The target is a NIPSNAP domain-containing protein from Alphaproteobacteria.

Target sequence: MIIDHRTYTVRHGHMKQYLEQFERVALPIQLRHLGKFIGSFVSDIGPQNQVVHIWAYDDITDRETRRANMAADPEWQAFLTLNAGSFVAQENKILKPTTFTKL

Starting nanobody, numbered sequentially along the chain: EVQLLESGGGEVQPGGSLRLSCAASGFTLSTYIVSWYRQAPGKQREWVSIIYLDTPAVYAESVKGRFTISRDNAKNTLYLQMSSLRAEDTAVYYCARLGLDLSRDTLSAKYYWGQGTLVTVKP

Backbone model:
Amino acid sequence: MIIDHRTYTVRHGHMKQYLEQFERVALPIQLRHLGKFIGSFVSDIGPQNQVVHIWAYDDITDRETRRANMAADPEWQAFLTLNAGSFVAQENKILKPTTFTKL
Amino acid sequence: EVQLLESGGGEVQPGGSLRLSCAASGFTLSTYIVSWYRQAPGKQREWVSIIYLDTPAVYAESVKGRFTISRDNAKNTLYLQMSSLRAEDTAVYYCARLGLDLSRDTLSAKYYWGQGTLVTVKP
Repeated sequence: MIIDHRTYTVRHGHMKQYLEQFERVALPIQLRHLGKFIGSFVSDIGPQNQVVHIWAYDDITDRETRRANMAADPEWQAFLTLNAGSFVAQENKILKPTTFTKL
Repeated sequence: EVQLLESGGGEVQPGGSLRLSCAASGFTLSTYIVSWYRQAPGKQREWVSIIYLDTPAVYAESVKGRFTISRDNAKNTLYLQMSSLRAEDTAVYYCARLGLDLSRDTLSAKYYWGQGTLVTVKP
């Protein structure tokens, strides 16, 4: 099992709109294609305008296959076209769960 | 609560035209990706066209240049204008919206389908 920890910095003033579009449109598409949804979290104190999306996969091959399938989905391509320019920065880390983490 | 109702199907000659309608209720159509699909007898359901906000409409290659998707936000209605119809366009046409499945304990997604409208292009 691997964890894809994705951090996005959303353009200032756009977080509410982003979260509404993510829940309404992006998340349903991702649930069809990606692995296990762990959660999404918004920065409350600390660096502002950040959202973290966390997904689990069996391994790196599982992640790459599922992301390729999503990239070919016309619904996902339409979401990406609308969402273009919403992020001012993004990063991800591929993590391993600790032995005491239960997912 | 989410409902989609297709209409406008019927029989048409090759080269003819039809306009399909999909009346949506229980959600604001313009805020979701809404799509047309079709299913020919004995075939898998296939994607036809997508509209989403102000992004350019997208079409399956087999219908590009012949079909036009549009919507009327005031009527909360999706349209598919079909022209230059061919025998291979014979199918039940569905409109669909993808969303979160709120009826389950676990977070999941589901398509909300209409009942479909039959389009028959005569041989």

All structures here are predictions, and every verdict on binding is computed from them rather than measured.

## Candidate 1: two CDR3 leucines

Binder Leu98 lies against target Pro28, Ile29 and Arg32, and binder Leu100 against target Leu27 and Pro28. What happens with Leu98Gly + Leu100Glu?

Result: Predicted affinity is far lower, and the starting design remains the incumbent, the best so far. No reliable binding pose emerges. Glycine removes a side chain and glutamate brings a charge, so together they probably strip the cover from a nonpolar stretch of target helix.

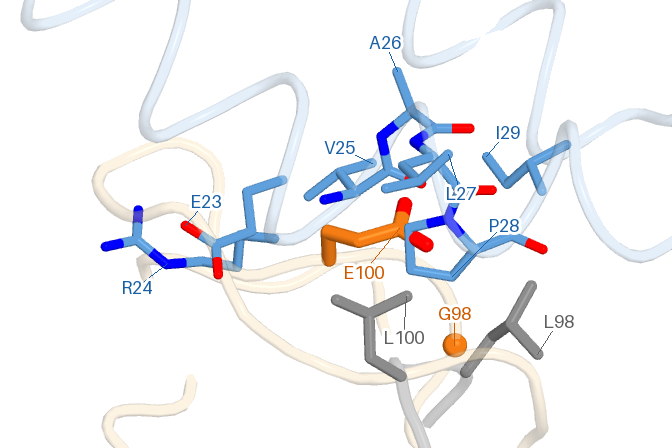
Leu98Gly + Leu100Glu overlaid on the incumbent's pose near target Leu27, Pro28 and Ile29, with old side chains gray, new ones orange and target residues blue. Here and below, any dashes link polar atoms that lie close in one sampled model; the text goes by what most predictions agree on, which may be fewer bonds.

## Candidate 2: tryptophan and aspartate

In CDR1, Tyr32 rests on target Arg24, while CDR3's Leu98 covers target Pro28, Ile29 and Arg32. How does Tyr32Trp + Leu98Asp fare?

Result: It comes out far behind in the prediction, which cannot place the binder with confidence. Aspartate could in principle pair with target Arg32, but burying it beside proline and isoleucine is likely costly. The bulkier tryptophan may also contribute.

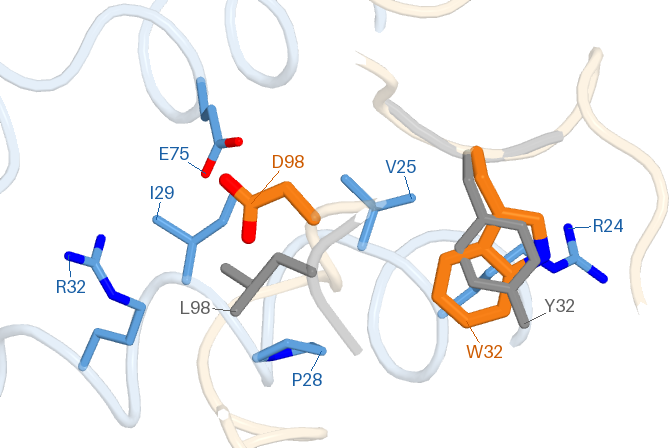
Tyr32Trp + Leu98Asp overlaid on the incumbent's pose near target Arg24, Pro28, Ile29 and Arg32.

## Candidate 3: larger side chains in CDR3

Binder Leu98 sits on target Pro28, Ile29 and Arg32, whereas binder Ser108 only grazes target Leu31. What does Leu98Tyr + Ser108Arg do?

Result: Predicted affinity is lower. The tyrosine keeps leucine's partners and adds a hydrogen bond to the backbone of target Pro28. However, binder Tyr111 loses its packing against target Arg32 and its hydrogen bond to target Glu75, suggesting that the new ring fits at a neighbor's expense.

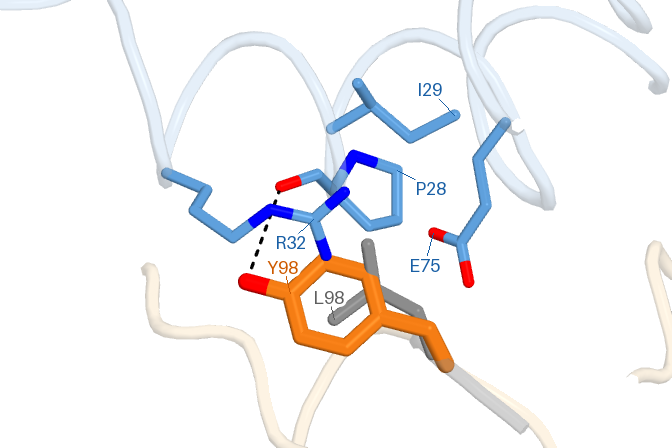
Leu98Tyr with target Pro28, Ile29, Arg32 and Glu75.

## Candidate 4: phenylalanine in CDR2

CDR2's Leu53 touches target Leu82, and CDR3's Ser108 brushes target Leu31. How does Leu53Phe + Ser108Asn compare with the incumbent?

Result: The prediction puts it far behind. Asn108 stays marginal, and Phe53 finds no lasting partner. Binder Ile50 also loses target Pro74, and binder Tyr52 loses target Phe79, so the larger ring may disturb how CDR2 sits.

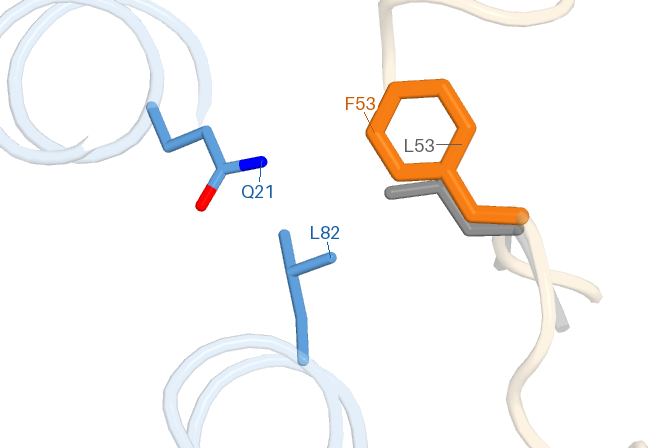
Leu53Phe with target Gln21 and Leu82.

## Candidate 5: leucine and arginine

CDR1's Thr31 leans on target Arg24. CDR3's Tyr111 lies against target Arg32 and Glu75 and hydrogen-bonds to both. What comes of Thr31Leu + Tyr111Arg?

Result: Predicted affinity is higher, and this candidate becomes the incumbent, carrying both mutations forward. Binder Leu31 keeps the contact with target Arg24, while Arg111 forms a salt bridge with target Glu75. That pairing plausibly outweighs repulsion from nearby target Arg32, although the gain cannot be assigned to either mutation alone.

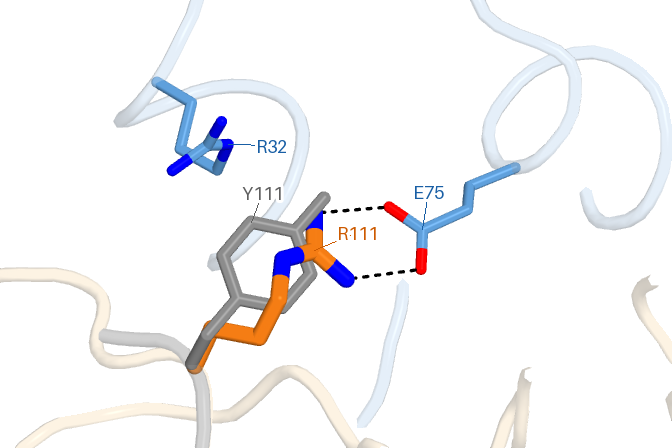
Tyr111Arg with target Arg32 and Glu75.

## Candidate 6: methionine and alanine

CDR2's Tyr52 spans target Val25, Ala78, Phe79 and Leu82, while CDR1's Val34 has no consistent contact with the target. What follows from Val34Met + Tyr52Ala?

Result: The candidate falls far behind in the prediction, with no dependable pose. Alanine is probably too small to cover this hydrophobic patch. Methionine could also upset the nanobody's own packing.

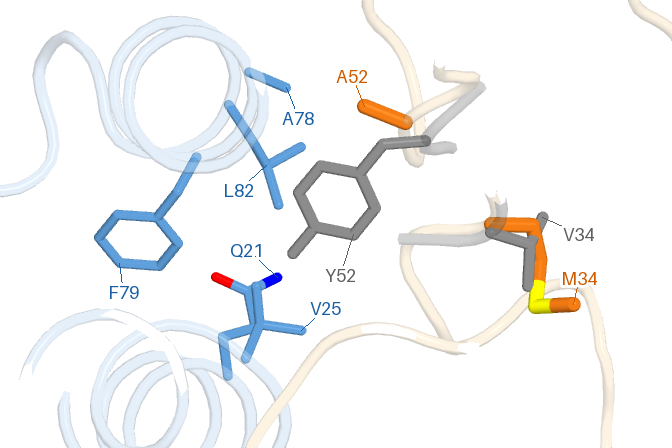
Val34Met + Tyr52Ala overlaid on the incumbent's pose near target Val25, Ala78, Phe79 and Leu82.

## Candidate 7: polar changes in CDR1

Binder Tyr32 rests on target Arg24, and binder Ser35 just reaches target Glu75 in the incumbent. What is the effect of Tyr32Asp + Ser35Thr?

Result: Predicted affinity is about the same, so the incumbent stays. Asp32 makes a salt bridge with target Arg24, and Thr35 hydrogen-bonds to target Glu75. These gains may be offset by the cost of taking polar groups out of water, and by binder Arg97, whose positive charge now lies near target Arg24.

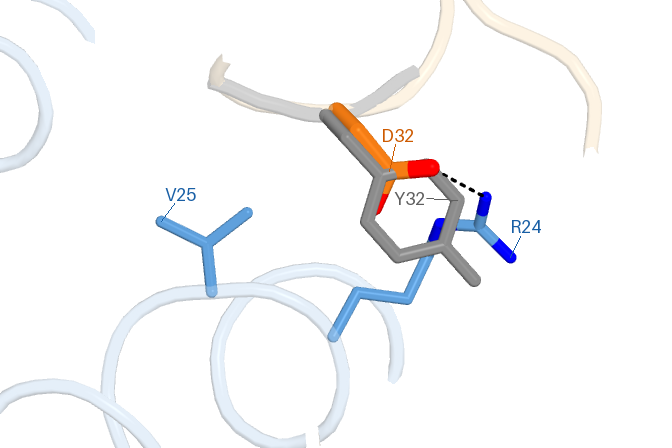
Tyr32Asp with target Arg24 and Val25.

## Candidate 8: leucines in two loops

Binder Leu53 meets target Leu82, and binder Leu98 meets target Pro28, Ile29 and Arg32. Where does Leu53Phe + Leu98Asp land?

Result: It lands far behind in the prediction, without a trustworthy pose. Each mutation has already appeared in a candidate that trailed badly. A charge on the nonpolar helix face and extra bulk in CDR2 could both be responsible.

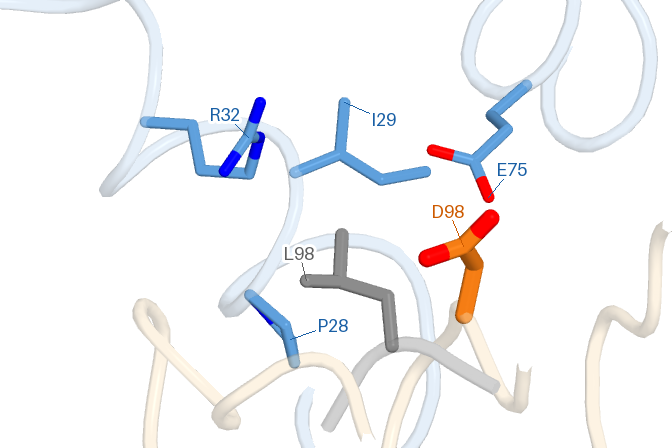
Leu98Asp overlaid on the incumbent's pose near target Pro28, Ile29, Arg32 and Glu75.

## Candidate 9: valines at the rim

CDR2's Pro56 skims target Thr81, and CDR3's Ser108 skims target Leu31. What does Pro56Val + Ser108Val change?

Result: Predicted affinity is lower. Val108 remains peripheral and Val56 has no regular partner. Target Phe79 trades binder Tyr52 for binder Ile33, while binder Thr55 lets go of target Thr81 and Leu82. Proline's rigid backbone may help hold the neighboring threonine in place.

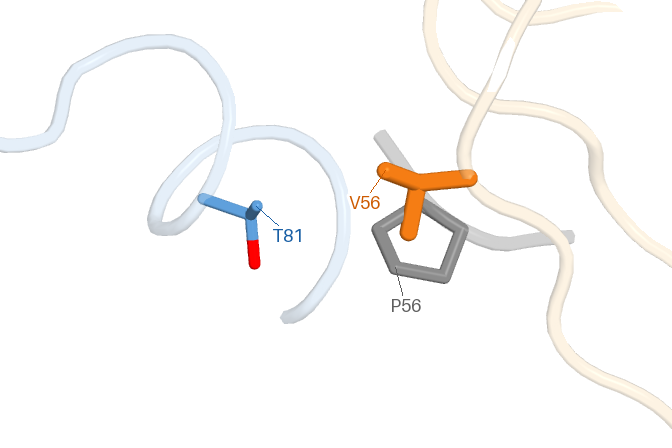
Pro56Val with target Thr81.

## Candidate 10: asparagine and isoleucine

CDR2's Ile50 presses against target Pro74 and Glu75, and CDR3's Leu98 against target Pro28, Ile29 and Arg32. How does Ile50Asn + Leu98Ile perform?

Result: It comes out far behind in the prediction, and the binder shifts on the target. Asn50 hardly reaches target Pro74, and Ile98 now lies on target Ala78. A polar group in one hydrophobic position and altered branching in another probably loosen the original arrangement.

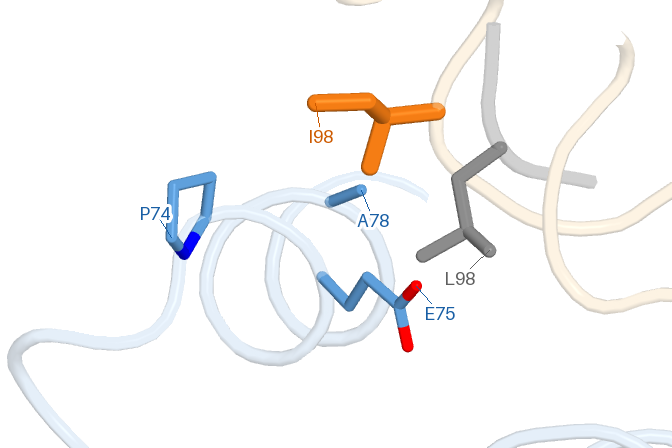
Leu98Ile with target Pro74, Glu75 and Ala78, the earlier binder overlaid on the new pose.

## Candidate 11: positions 33 and 98

CDR1's Ile33 sits against target Val25 and Glu75, while CDR3's Leu98 covers target Pro28, Ile29 and Arg32. What happens with Ile33Trp + Leu98Asp?

Result: Predicted affinity is much lower, and the binder's placement is uncertain. Every candidate carrying Asp98 has ended this way, consistent with a need for a nonpolar residue there. Tryptophan may add crowding, but its effect is not isolated.

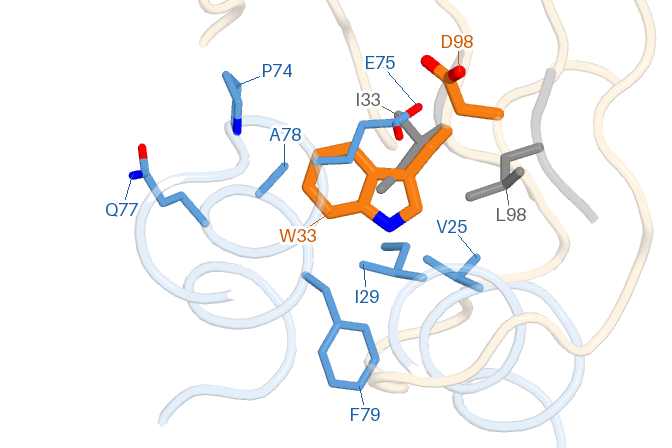
Ile33Trp + Leu98Asp overlaid on the incumbent's pose near target Val25, Ile29, Glu75 and Phe79.

## Candidate 12: related side chains

Binder Tyr52 contacts target Val25, Ala78, Phe79 and Leu82, and binder Leu98 contacts target Pro28, Ile29 and Arg32. How does Tyr52Trp + Leu98Ile fare?

Result: The prediction places it far behind. Trp52 keeps its predecessor's partners except target Phe79, Ile98 keeps all of leucine's, and binder Ala109 gains target Arg32. These modest changes do not explain so large a drop, though both Ile98 candidates trail badly, hinting that leucine's shape matters.

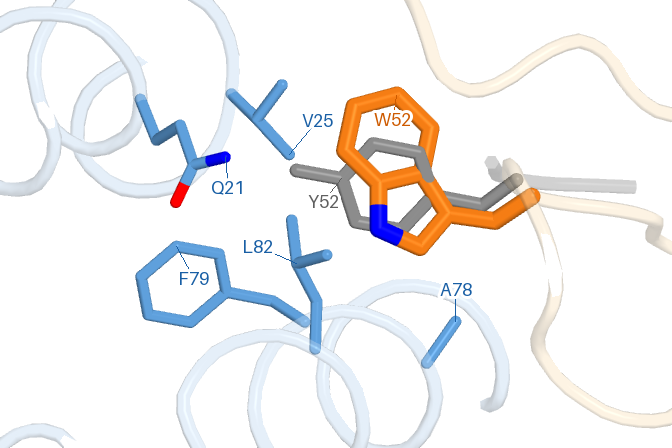
Tyr52Trp with target Val25, Ala78, Phe79 and Leu82.

## Candidate 13: two acidic residues

CDR1's Tyr32 lies on target Arg24, and CDR2's Leu53 on target Leu82. What does Tyr32Glu + Leu53Asp bring?

Result: Predicted affinity is far lower. Glu32 only brushes target Arg24, without the salt bridge that aspartate makes there, and Asp53 has no stable contact. Binder Ile33 gains target Ile29, but binder Ile50 loses target Pro74. A charge beside the hydrophobic patch may unsettle CDR2.

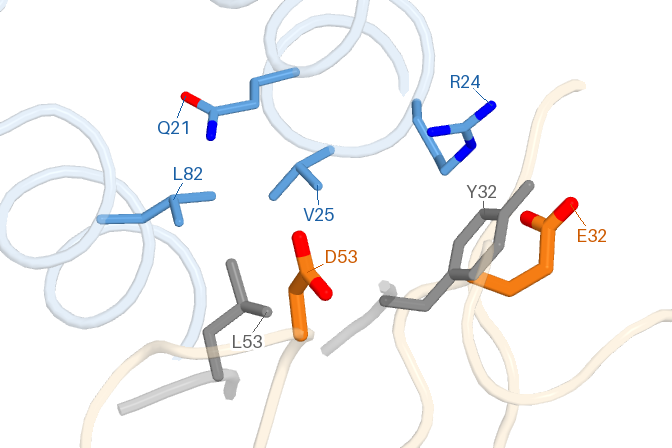
Tyr32Glu + Leu53Asp with target Gln21, Arg24, Val25 and Leu82.

## Candidate 14: branched side chains

CDR2's Pro56 grazes target Thr81, and CDR3's Leu107 nestles against target Leu31 and Phe37. How does Pro56Val + Leu107Ile compare?

Result: It comes out behind in the prediction. Ile107 only skims target Leu27 and Leu31, and Val56 makes no lasting contact. Binder Tyr52 loses target Val25 and Phe79, and binder Thr55 loses target Thr81. The resemblance to candidate 9 supports a role for proline in shaping CDR2.

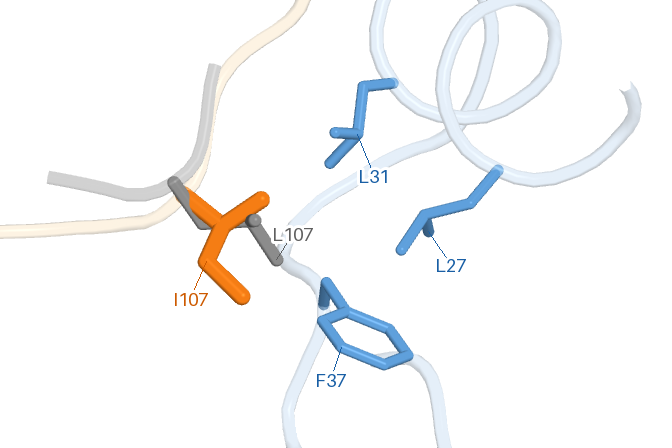
Leu107Ile with target Leu27, Leu31 and Phe37.

## Candidate 15: positions 109 and 111

In CDR3, Ala109 touches target Pro28, and Arg111 pairs with target Glu75 close to target Arg32. What comes of Ala109Met + Arg111Asn?

Result: Predicted affinity drops far below the incumbent's, and no convincing pose is found. Asparagine is neutral and cannot make the salt bridge, while methionine may be too long for alanine's space. Either could account for the loss.

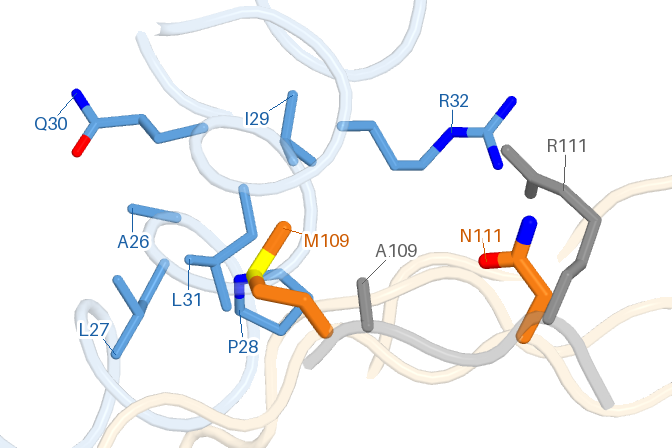
Ala109Met + Arg111Asn overlaid on the incumbent's pose near target Pro28, Leu31 and Arg32.

## Candidate 16: proline and tryptophan

Binder Tyr32 rests on target Arg24, and binder Leu107 on target Leu31 and Phe37. What is the effect of Tyr32Pro + Leu107Trp?

Result: This pair finishes far behind in the prediction. Trp107 keeps leucine's partners and adds target Leu27, but Pro32 has no steady hold on the target and binder Thr55 loses target Thr81. Proline may distort CDR1, though a cost from tryptophan cannot be excluded.

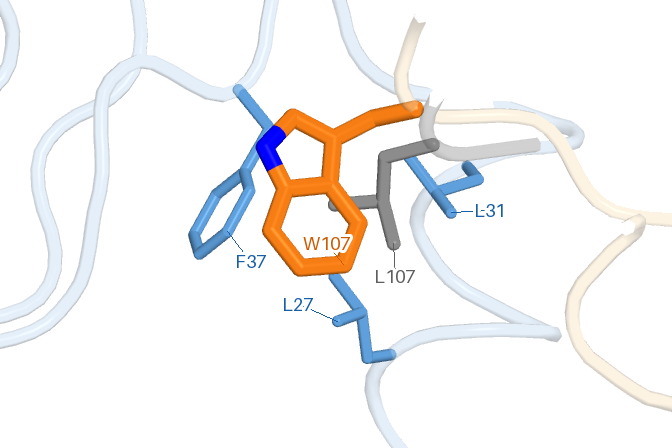
Leu107Trp with target Leu27, Leu31 and Phe37.

## Candidate 17: valine and lysine

CDR2's Leu53 touches target Leu82, while CDR3's Leu100 covers target Leu27 and Pro28. Where does Leu53Val + Leu100Lys stand?

Result: Predicted affinity is far lower, with no reliable pose. As in candidate 1, position 100 receives a charge, now of the opposite sign. The site probably prefers a nonpolar side chain, although both candidates carry a second mutation.

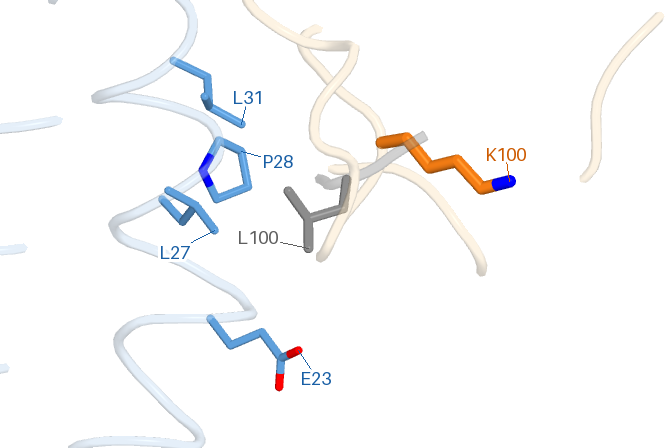
Leu100Lys with target Glu23, Leu27, Pro28 and Leu31.

## Candidate 18: valine and isoleucine

Binder Tyr52 spans target Val25, Ala78, Phe79 and Leu82, and binder Ser108 brushes target Leu31. What does Tyr52Val + Ser108Ile do?

Result: It comes out about level in the prediction and is not kept. Val52 holds target Val25 and Ala78, and Ile108 stays marginal. Binder Ile33 gains target Ile29 and binder Leu53 gains target Gln21, while binder Leu107 loses target Leu31. A smaller hydrophobic residue apparently can serve at position 52, perhaps because its neighbors compensate.

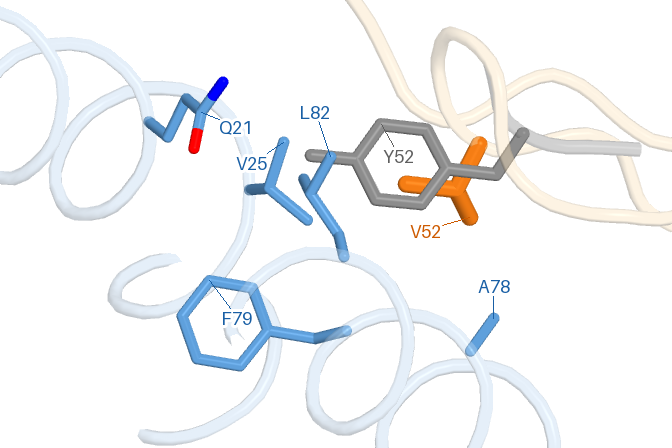
Tyr52Val with target Gln21, Val25, Ala78, Phe79 and Leu82.

## Candidate 19: glycine and tyrosine

CDR2's Leu53 lies on target Leu82, and CDR3's Leu102 has no regular partner on the target. How does Leu53Gly + Leu102Tyr fare?

Result: It comes out ahead in the prediction and becomes the incumbent. Tyr102 hydrogen-bonds to target Glu23, and binder Leu31 gains a backbone hydrogen bond with target Arg24. Gly53 has no lasting contact, and binder Leu107 loses target Leu31. The new bonds may supply the gain, or glycine may let CDR2 settle in a way that phenylalanine, aspartate and valine do not.

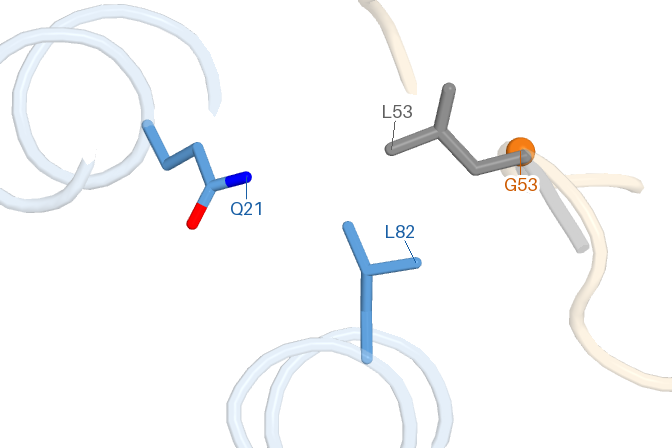
Leu53Gly with target Gln21 and Leu82.

## What does this target want from a binder?

The best design is candidate 19, which carries Thr31Leu + Leu53Gly + Leu102Tyr + Tyr111Arg and has far higher predicted affinity than the starting nanobody.

Final sequence: EVQLLESGGGEVQPGGSLRLSCAASGFTLSLYIVSWYRQAPGKQREWVSIIYGDTPAVYAESVKGRFTISRDNAKNTLYLQMSSLRAEDTAVYYCARLGLDYSRDTLSAKRYWGQGTLVTVKP

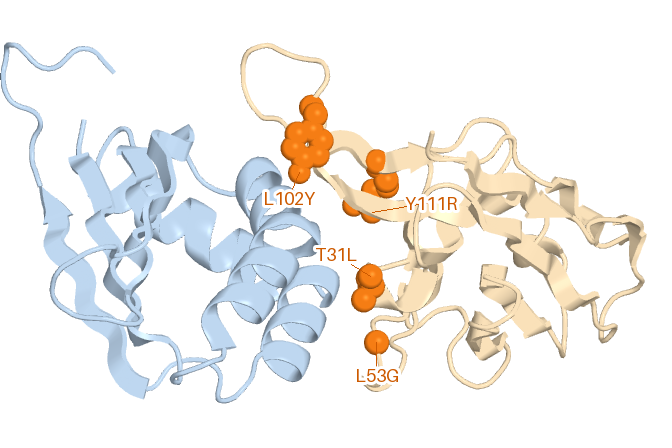
The whole final complex, with the target pale blue, the binder pale orange and side chains that differ from the start as orange spheres.

The predictions favor nonpolar cover over the target's helices. In CDR3, Leu98, Leu100 and Ala109 gather around target Pro28, and Leu107 reaches target Phe37. Binder Ile33, Ile50 and framework Trp47 together cover target Val25, Pro74 and Glu75. Binder Tyr52 and Thr55 extend the interface toward target Leu82, probably supported by binder Pro56. Position 52 appears to need some hydrophobic bulk, though not necessarily a ring.

Around this core, the favored binder has Arg111 paired with target Glu75, Tyr102 hydrogen-bonded to target Glu23, Leu31 and Tyr32 against target Arg24, and glycine at position 53. Because the mutations come in pairs, their individual contributions remain inferences.

The predictions argue against replacing binder Leu98, even with isoleucine, and against charges at binder positions 53, 98 and 100. Candidates that remove Pro56, shrink Tyr52 to alanine or give up Arg111 also trail. An added hydrogen bond or salt bridge does not guarantee higher predicted affinity, and the favored designs add theirs while keeping the hydrophobic core in place.